One tryptophan stands out on this target: it is the only one in the whole chain, and it sits in a loop at the site where the binder docks. The target is a helix-turn-helix transcriptional regulator from Eubacteriales, and proteins of this family typically bind DNA. The binder is a nanobody, numbered here straight along its chain. Every structure and every binding result below comes out of a computer model; none is measured.

The target's sequence: MIDYDSIGLRIREYRKKKGWTQAYLAEISGVEPSNISHIERAATKLSLPTLISIANALDASLDEIVYGSLTKNAHISNRMISDLTSDCSPAELRAMAEILSTTKKILRNK

The starting nanobody's sequence: DVQLVESGGGVVQPGGSLRLSCVASGYISGILLIGWYRQAPGKEREKVAHILRNGYLWYADSAKGRFTISRDESKNTVYLQMNSLRPEDTAAYYCRALPEPDQDGYWGQGTLVTVSS

The tryptophan is Trp20. Near it on the target lie Tyr24, Glu27 and Ile28 on a helix, and further along Ser53, Asn56 and Asp59. The binder reaches them with its three loops, CDR1, CDR2 and CDR3, plus a few framework residues. The starting design is the first "best design so far", and each round mutates whichever design holds that place.

How's predicted binding affected by phenylalanine in place of Leu52 together with asparagine in place of Pro101? Negatively, and by a lot. In the starting design, the binder's Leu52 (CDR2) packs on the target's Ile28, and its Pro101 (CDR3) packs on Trp20 and Tyr24. The model finds no trustworthy pose for the double mutant, so its new contacts can't be read. Polar asparagine may suit the aromatic pair poorly, but the two mutations aren't separated. The starting design stays the best.

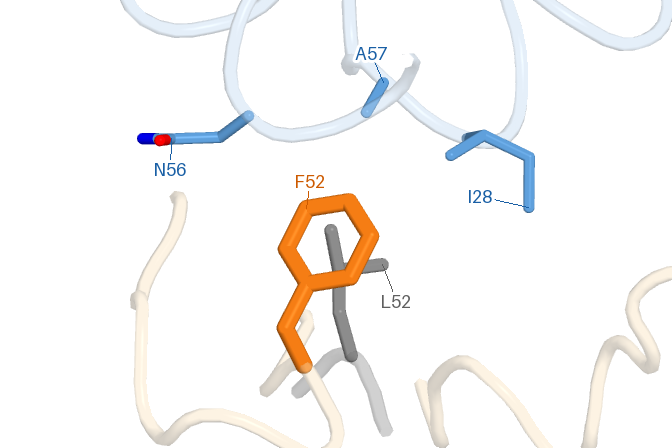
Phenylalanine (orange) in place of the binder's Leu52 (gray), with the target's Ile28, Asn56 and Ala57 in blue. These views use one predicted model apiece and draw its polar contacts as dashes; the description keeps to bonds found in a majority of the models.

True or false: with proline in place of Leu32, isoleucine in place of Leu52 and phenylalanine in place of Leu98, the binder is no longer predicted to bind as well as the best design so far? True; it is expected to bind far less well. Leu32 (CDR1) packs on the target's Tyr24, Leu52 on Ile28, and Leu98 (CDR3) on Tyr24, Glu27 and Ile28. Again the new pose is too uncertain to read. Proline is rigid and may disturb its loop, though any of the three could be at fault. Nothing is carried forward.

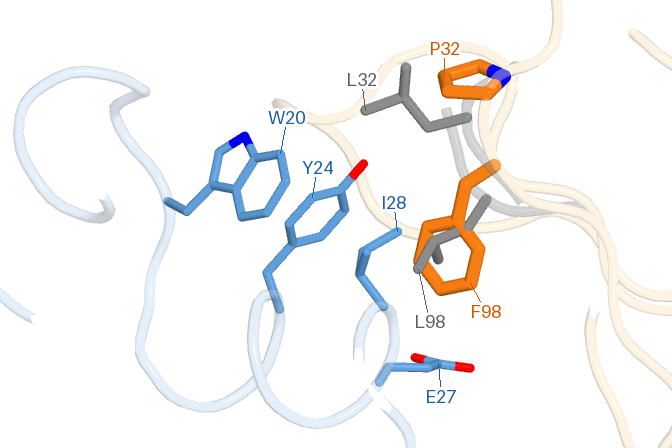
Proline in place of Leu32 and phenylalanine in place of Leu98, laid onto the earlier design's pose, near the target's Trp20, Tyr24, Glu27 and Ile28.

Hey, isoleucine in place of Leu32, phenylalanine in place of Tyr56 and valine in place of Pro99: good idea or bad idea for binding? Neither, really. Predicted binding holds about steady. Ile32 still packs on the target's Tyr24 and adds Trp20 and Ile28. Phe56 (CDR2) loses Tyr56's hydrogen bond to Ser53 but keeps packing on Ser53 and Asn56. Val99 (CDR3) keeps the backbone hydrogen bond to Tyr24. The likely reason is that each swap is mild, preserving greasy or aromatic character. The best design so far is unchanged.

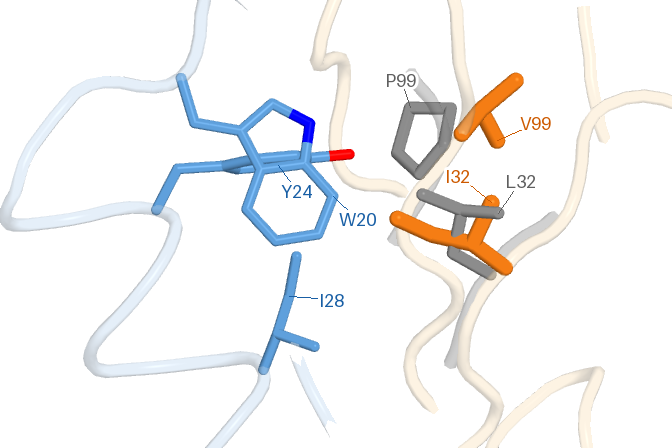
Isoleucine in place of Leu32 and valine in place of Pro99, near the target's Trp20, Tyr24 and Ile28.

How's predicted binding affected by aspartate in place of Pro99, arginine in place of Glu100 and phenylalanine in place of Pro101? Negatively, and strongly so. Beforehand, Pro99 makes its backbone hydrogen bond to the target's Tyr24, Glu100 hardly meets that residue, and Pro101 packs on it and Trp20. No reliable pose emerges afterward. One possible reason is charge: arginine replaces an acid in a region where the target carries Lys18, and like charges repel. The three mutations stay entangled, and all are dropped.

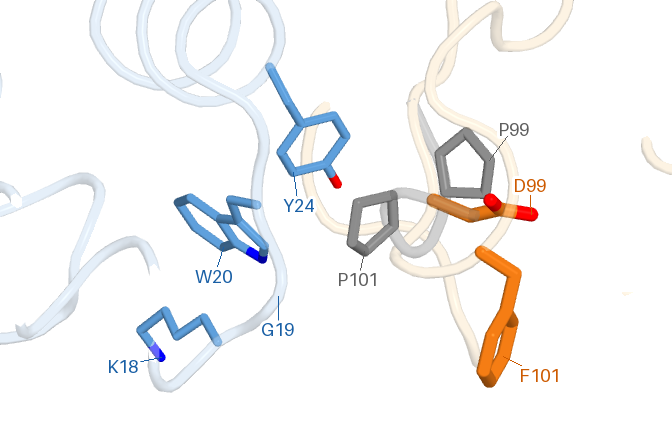
Aspartate in place of Pro99 and phenylalanine in place of Pro101, laid onto the earlier design's pose, near the target's Lys18, Gly19, Trp20 and Tyr24.

True or false: with arginine in place of Asn54 and tyrosine in place of Pro101, the binder is no longer predicted to bind as well as the best design so far? False; it is predicted to bind better. Asn54 (CDR2) hydrogen-bonds to the backbone of the target's Asn56, whereas Arg54 forms a salt bridge with Asp59. Pro101 packs on Trp20 and Tyr24, whereas Tyr101 makes a backbone hydrogen bond to Tyr24. The new pairing of opposite charges may help, but this round can't say which mutation matters. Both are carried forward.

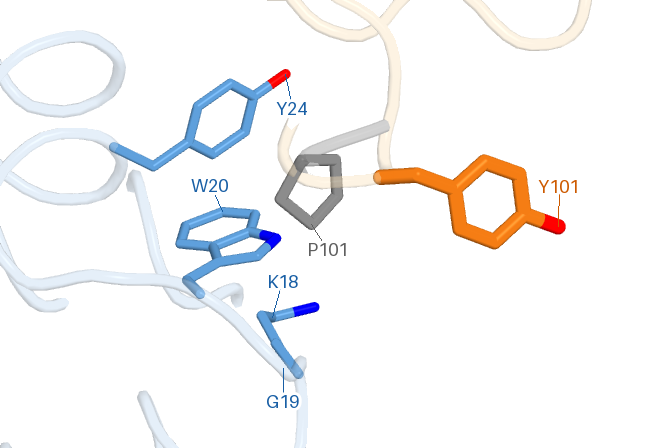
Tyrosine in place of Pro101, near the target's Lys18, Gly19, Trp20 and Tyr24.

Hey, arginine in place of Tyr56: good idea or bad idea for binding? Bad idea; predicted binding drops sharply. Tyr56 packs on the target's Asn56 in the best design so far, and the mutant has no dependable pose to compare. With only one mutation, the loss belongs to it. The probable reason is that arginine gives up the aromatic ring. Tyr56 stays.

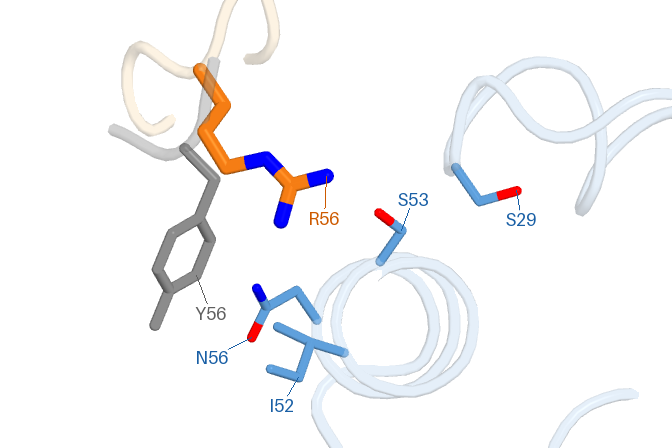
Arginine in place of Tyr56, near the target's Ser29, Ile52, Ser53 and Asn56.

How's predicted binding affected by tryptophan in place of Arg54, glutamate in place of Tyr56 and lysine in place of Arg96? Negatively, by a wide margin. Arg54 holds a salt bridge with the target's Asp59, Tyr56 packs on Asn56, and Arg96 (CDR3) holds a salt bridge with Glu27. The model can't place the mutant confidently. Tryptophan has no charge to offer Asp59, which may be part of the trouble, but the blame can't be divided. The best design so far stands.

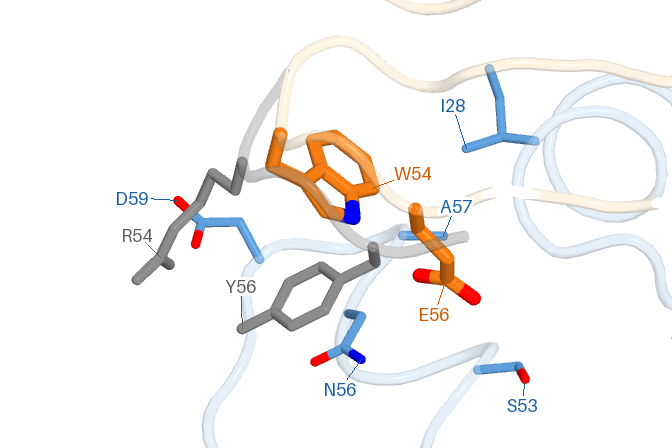
Tryptophan in place of Arg54 and glutamate in place of Tyr56, near the target's Ile28, Ser53, Asn56, Ala57 and Asp59.

True or false: with tyrosine in place of Leu98 and phenylalanine in place of Tyr101, the binder is no longer predicted to bind as well as the best design so far? True, it is predicted to bind much less well. Tyr98 still packs on the target's Tyr24, Glu27 and Ile28, just as Leu98 does. Phe101, however, has no lasting contact, where Tyr101 has its backbone hydrogen bond to Tyr24. Arg96 also loses its salt bridge with Glu27. Tyrosine's extra bulk at 98 may shift the loop, but that remains a guess. Neither mutation is kept.

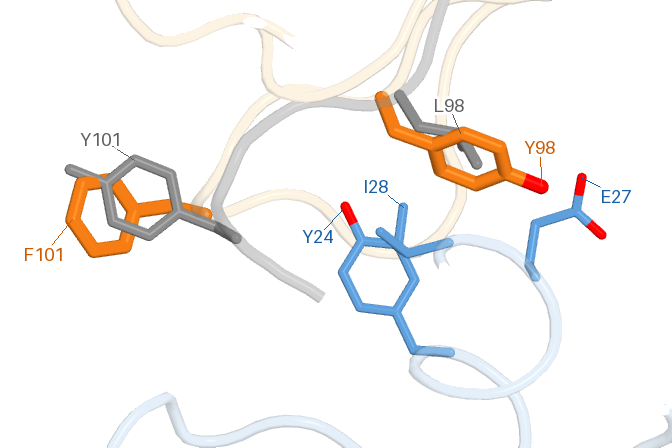
Tyrosine in place of Leu98 and phenylalanine in place of Tyr101, near the target's Tyr24, Glu27 and Ile28.

Hey, phenylalanine in place of Arg54 plus serine in place of Tyr56: good idea or bad idea for binding? Bad idea; predicted binding falls a long way. The pair removes the charge that meets the target's Asp59 and the ring that packs on Asn56, and no clear pose replaces them. Serine is probably too small to stand in for tyrosine, though the round doesn't isolate it. Arg54 and Tyr56 remain.

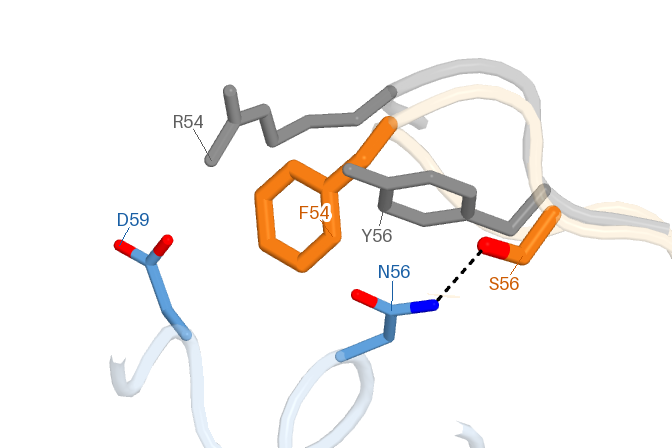
Phenylalanine in place of Arg54 and serine in place of Tyr56, near the target's Asn56 and Asp59.

How's predicted binding affected by methionine in place of Ile34, asparagine in place of Leu52 and tyrosine in place of Asp102? Negatively, and heavily. Residue 34 (CDR1) has no steady contact with the target before or after. Leu52's light touch on Ile28, Asn56 and Ala57 disappears. Asp102 (CDR3) packs on Trp20 and Tyr24 and hydrogen-bonds to Thr21, both side chain and backbone; Tyr102 only grazes Tyr24. Losing the acid's polar contacts is a plausible cause, but not an isolated one. The best design so far holds.

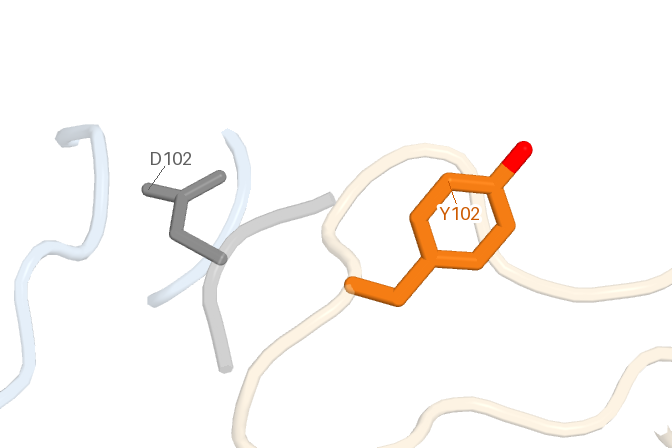
Tyrosine in place of Asp102, with the old binder laid onto the new pose; no target residue is close enough to be drawn.

True or false: with glycine in place of Tyr56, lysine in place of Glu100 and asparagine in place of Asp102, the binder is no longer predicted to bind as well as the best design so far? True; the predicted loss is large. Tyr56 packs on the target's Asn56, Glu100 makes a backbone hydrogen bond to Trp20, and Asp102 engages Trp20, Thr21 and Tyr24. The mutant's pose is too doubtful to show what survives. Glycine has no side chain to pack with, a likely handicap among three changes. None is adopted.

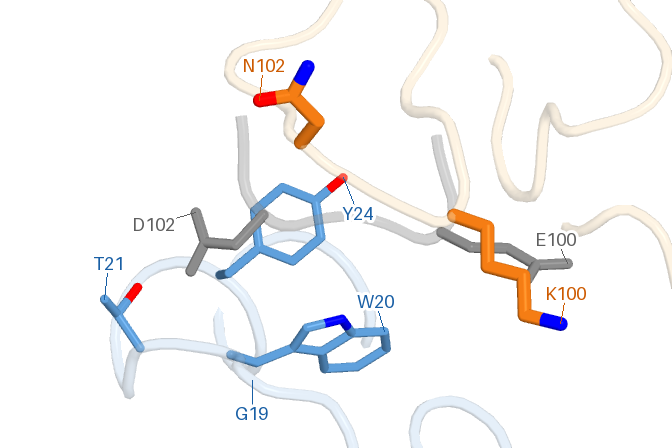
Lysine in place of Glu100 and asparagine in place of Asp102, laid onto the earlier design's pose, near the target's Gly19, Trp20, Thr21 and Tyr24.

Hey, asparagine in place of Arg54: good idea or bad idea for binding? Good idea; predicted affinity rises. The salt bridge with the target's Asp59 goes, and Asn54 hydrogen-bonds to the backbone of Asn56 again. Tyr56 gains packing on Ile52 and Ser53 and a hydrogen bond to Ser53. Perhaps the smaller side chain leaves its neighbor more room. The new best differs from the starting design only by Tyr101, so that tyrosine is predicted to help on its own.

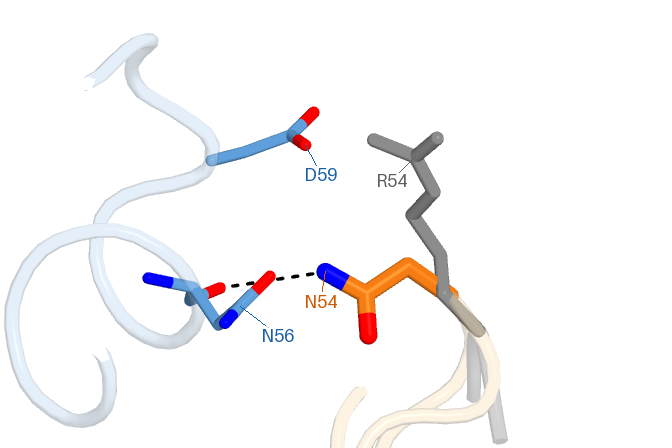
Asparagine in place of Arg54, near the target's Asn56 and Asp59.

How's predicted binding affected by threonine in place of Asp102? Negatively, and severely. Asp102's packing on the target's Trp20 and Tyr24 and its hydrogen bonds to Thr21 give way to a single backbone hydrogen bond to Tyr24. Lys47, in the framework, also loses its salt bridge with Glu27. This mutation acts alone, so the acid itself seems to matter: threonine is polar but uncharged. Asp102 is retained.

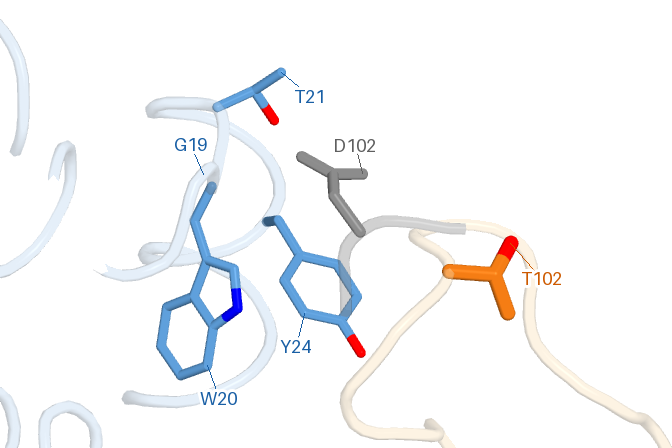
Threonine in place of Asp102, near the target's Gly19, Trp20, Thr21 and Tyr24.

True or false: with asparagine in place of Leu52, the binder is no longer predicted to bind as well as the best design so far? True, it is expected to do far worse. Leu52 packs on the target's Asn56; Asn52 has no steady contact. Nearby, His50 and Asn54 lose their hydrogen bonds to the backbones of Ile28 and Asn56. Glu100 gains a salt bridge with Lys18, evidently not enough to compensate. Asparagine probably lacks the greasy surface this spot uses. Leu52 stays.

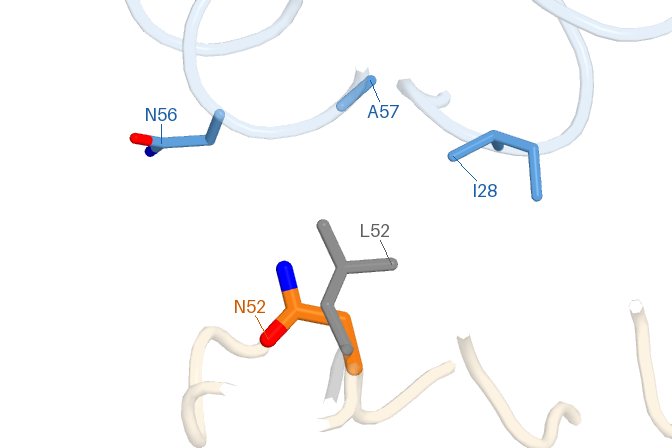
Asparagine in place of Leu52, near the target's Ile28, Asn56 and Ala57.

Hey, phenylalanine in place of Leu33, arginine in place of Tyr101 and glutamate in place of Asp102: good idea or bad idea for binding? Good idea; predicted binding improves. Leu33 (CDR1) packs on the target's Ile28, and Phe33 covers Glu27 as well. Arg101 merely brushes Tyr24, giving up Tyr101's backbone hydrogen bond. Glu102 keeps the hydrogen bonds to Thr21 and the packing on Tyr24, and Glu100 gains a salt bridge with Lys18. Phenylalanine's larger surface may contribute, but the three share the credit. All are carried forward.

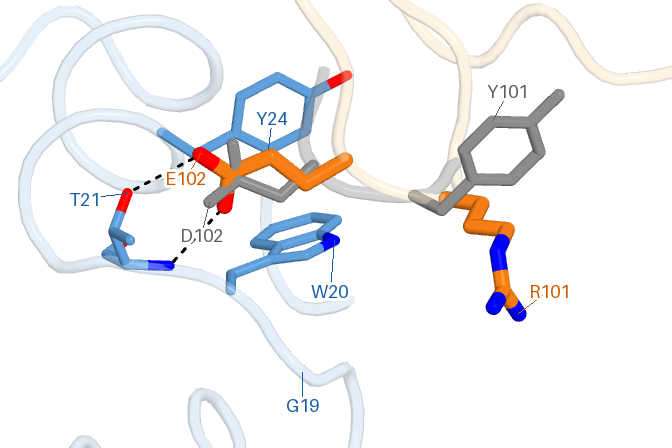
Arginine in place of Tyr101 and glutamate in place of Asp102, near the target's Gly19, Trp20, Thr21 and Tyr24.

How's predicted binding affected by serine in place of Leu52? Negatively, and markedly. Leu52 packs on the target's Asn56, and the serine version yields no convincing pose. Serine is small and polar, so it likely can't supply leucine's greasy bulk. As a lone mutation, it bears the whole loss, and leucine keeps its place.

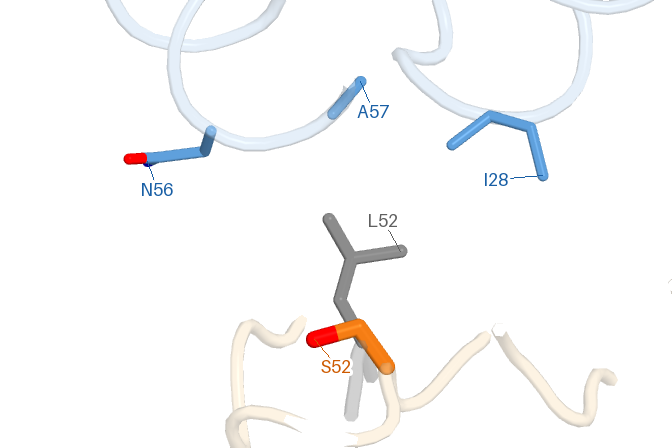
Serine in place of Leu52, near the target's Ile28, Asn56 and Ala57.

True or false: with threonine in place of Asn54 and glutamate in place of Pro99, the binder is no longer predicted to bind as well as the best design so far? True; it is predicted to bind far less well. Asn54 hydrogen-bonds to the target's Asp59 and to the backbone of Asn56, while Thr54 scarcely reaches Asp59. Glu99 keeps the backbone hydrogen bond to Tyr24, but Glu102 loses its hydrogen bonds to Thr21. An added negative charge beside Glu100 may unsettle the loop. The mutations aren't separated, and neither is kept.

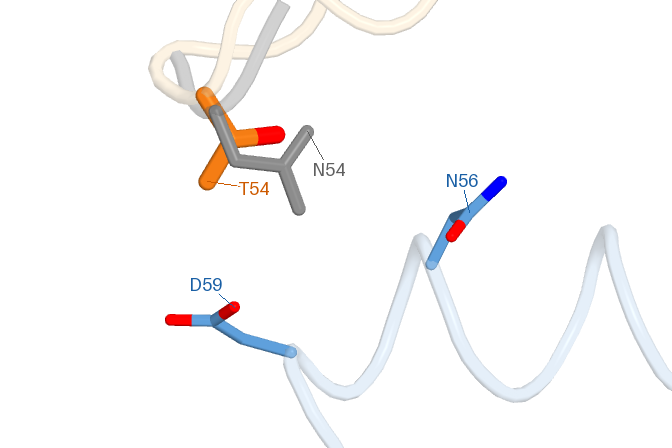
Threonine in place of Asn54, near the target's Asn56 and Asp59.

Hey, asparagine in place of Leu52, lysine in place of Asn54 and proline in place of Glu102: good idea or bad idea for binding? Bad idea; predicted binding plunges. Asn52 has only a faint contact with the target's Asn56. Lys54 does form a salt bridge with Asp59, and Pro102 packs on Trp20 and Tyr24, but the hydrogen bonds to Thr21 are gone. Proline has no acidic group to restore them, one likely reason among several. The best design so far survives.

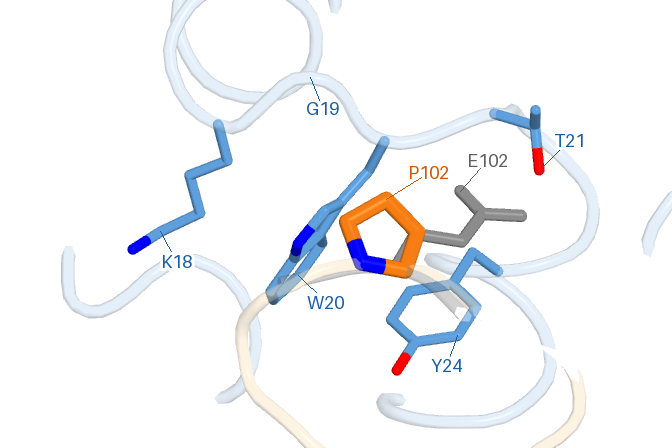
Proline in place of Glu102, near the target's Lys18, Gly19, Trp20, Thr21 and Tyr24.

The best design overall is therefore the one carrying Phe33, Arg101 and Glu102, its only differences from the starting nanobody. It is predicted to bind far better than that start.

The final nanobody's sequence: DVQLVESGGGVVQPGGSLRLSCVASGYISGILFIGWYRQAPGKEREKVAHILRNGYLWYADSAKGRFTISRDESKNTVYLQMNSLRPEDTAAYYCRALPEREQDGYWGQGTLVTVSS

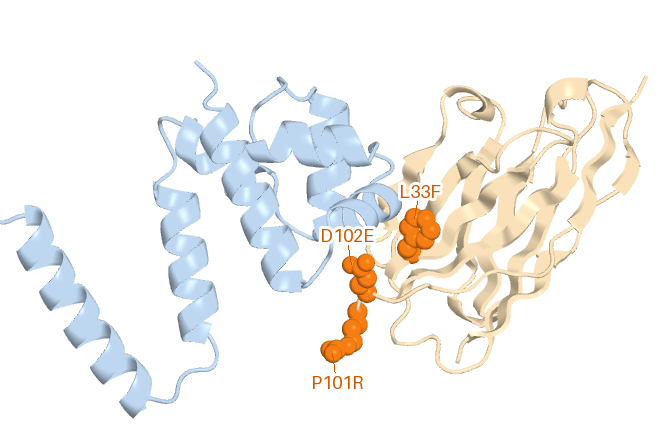
The whole final complex, with the target in pale blue, the binder in pale orange, and the side chains that differ from the start as orange spheres.

What does this target want from a binder, as far as the predictions go? Against Ile28 and Asn56, they favor leucine at 52: asparagine and serine each fail there alone, while phenylalanine and isoleucine fail only in company. At 56 they favor an aromatic ring. Arginine alone is costly, glutamate, serine and glycine appear only in losing sets, and phenylalanine sits in a set that holds steady.

Facing Thr21, they favor an acid at 102. Threonine loses alone, tyrosine, asparagine and proline lose in company, and glutamate arrives with an improvement. At 54, small, neutral asparagine beats arginine directly, even though arginine has a salt bridge with Asp59; lysine makes that bridge too, in a losing set. A new salt bridge, then, is no guarantee of a gain.

Other positions carry more doubt. At 101, tyrosine improves on proline, and arginine comes in with a winning trio whose credit can't be split; the same goes for phenylalanine at 33. Leu98, packed on Tyr24, Glu27 and Ile28, and Arg96, paired with Glu27, are best left alone, since their replacements appear only in losing sets. So do positive charges at 100, where the final design's glutamate pairs with Lys18, and acids at 99, where proline and valine both keep the backbone hydrogen bond to Tyr24.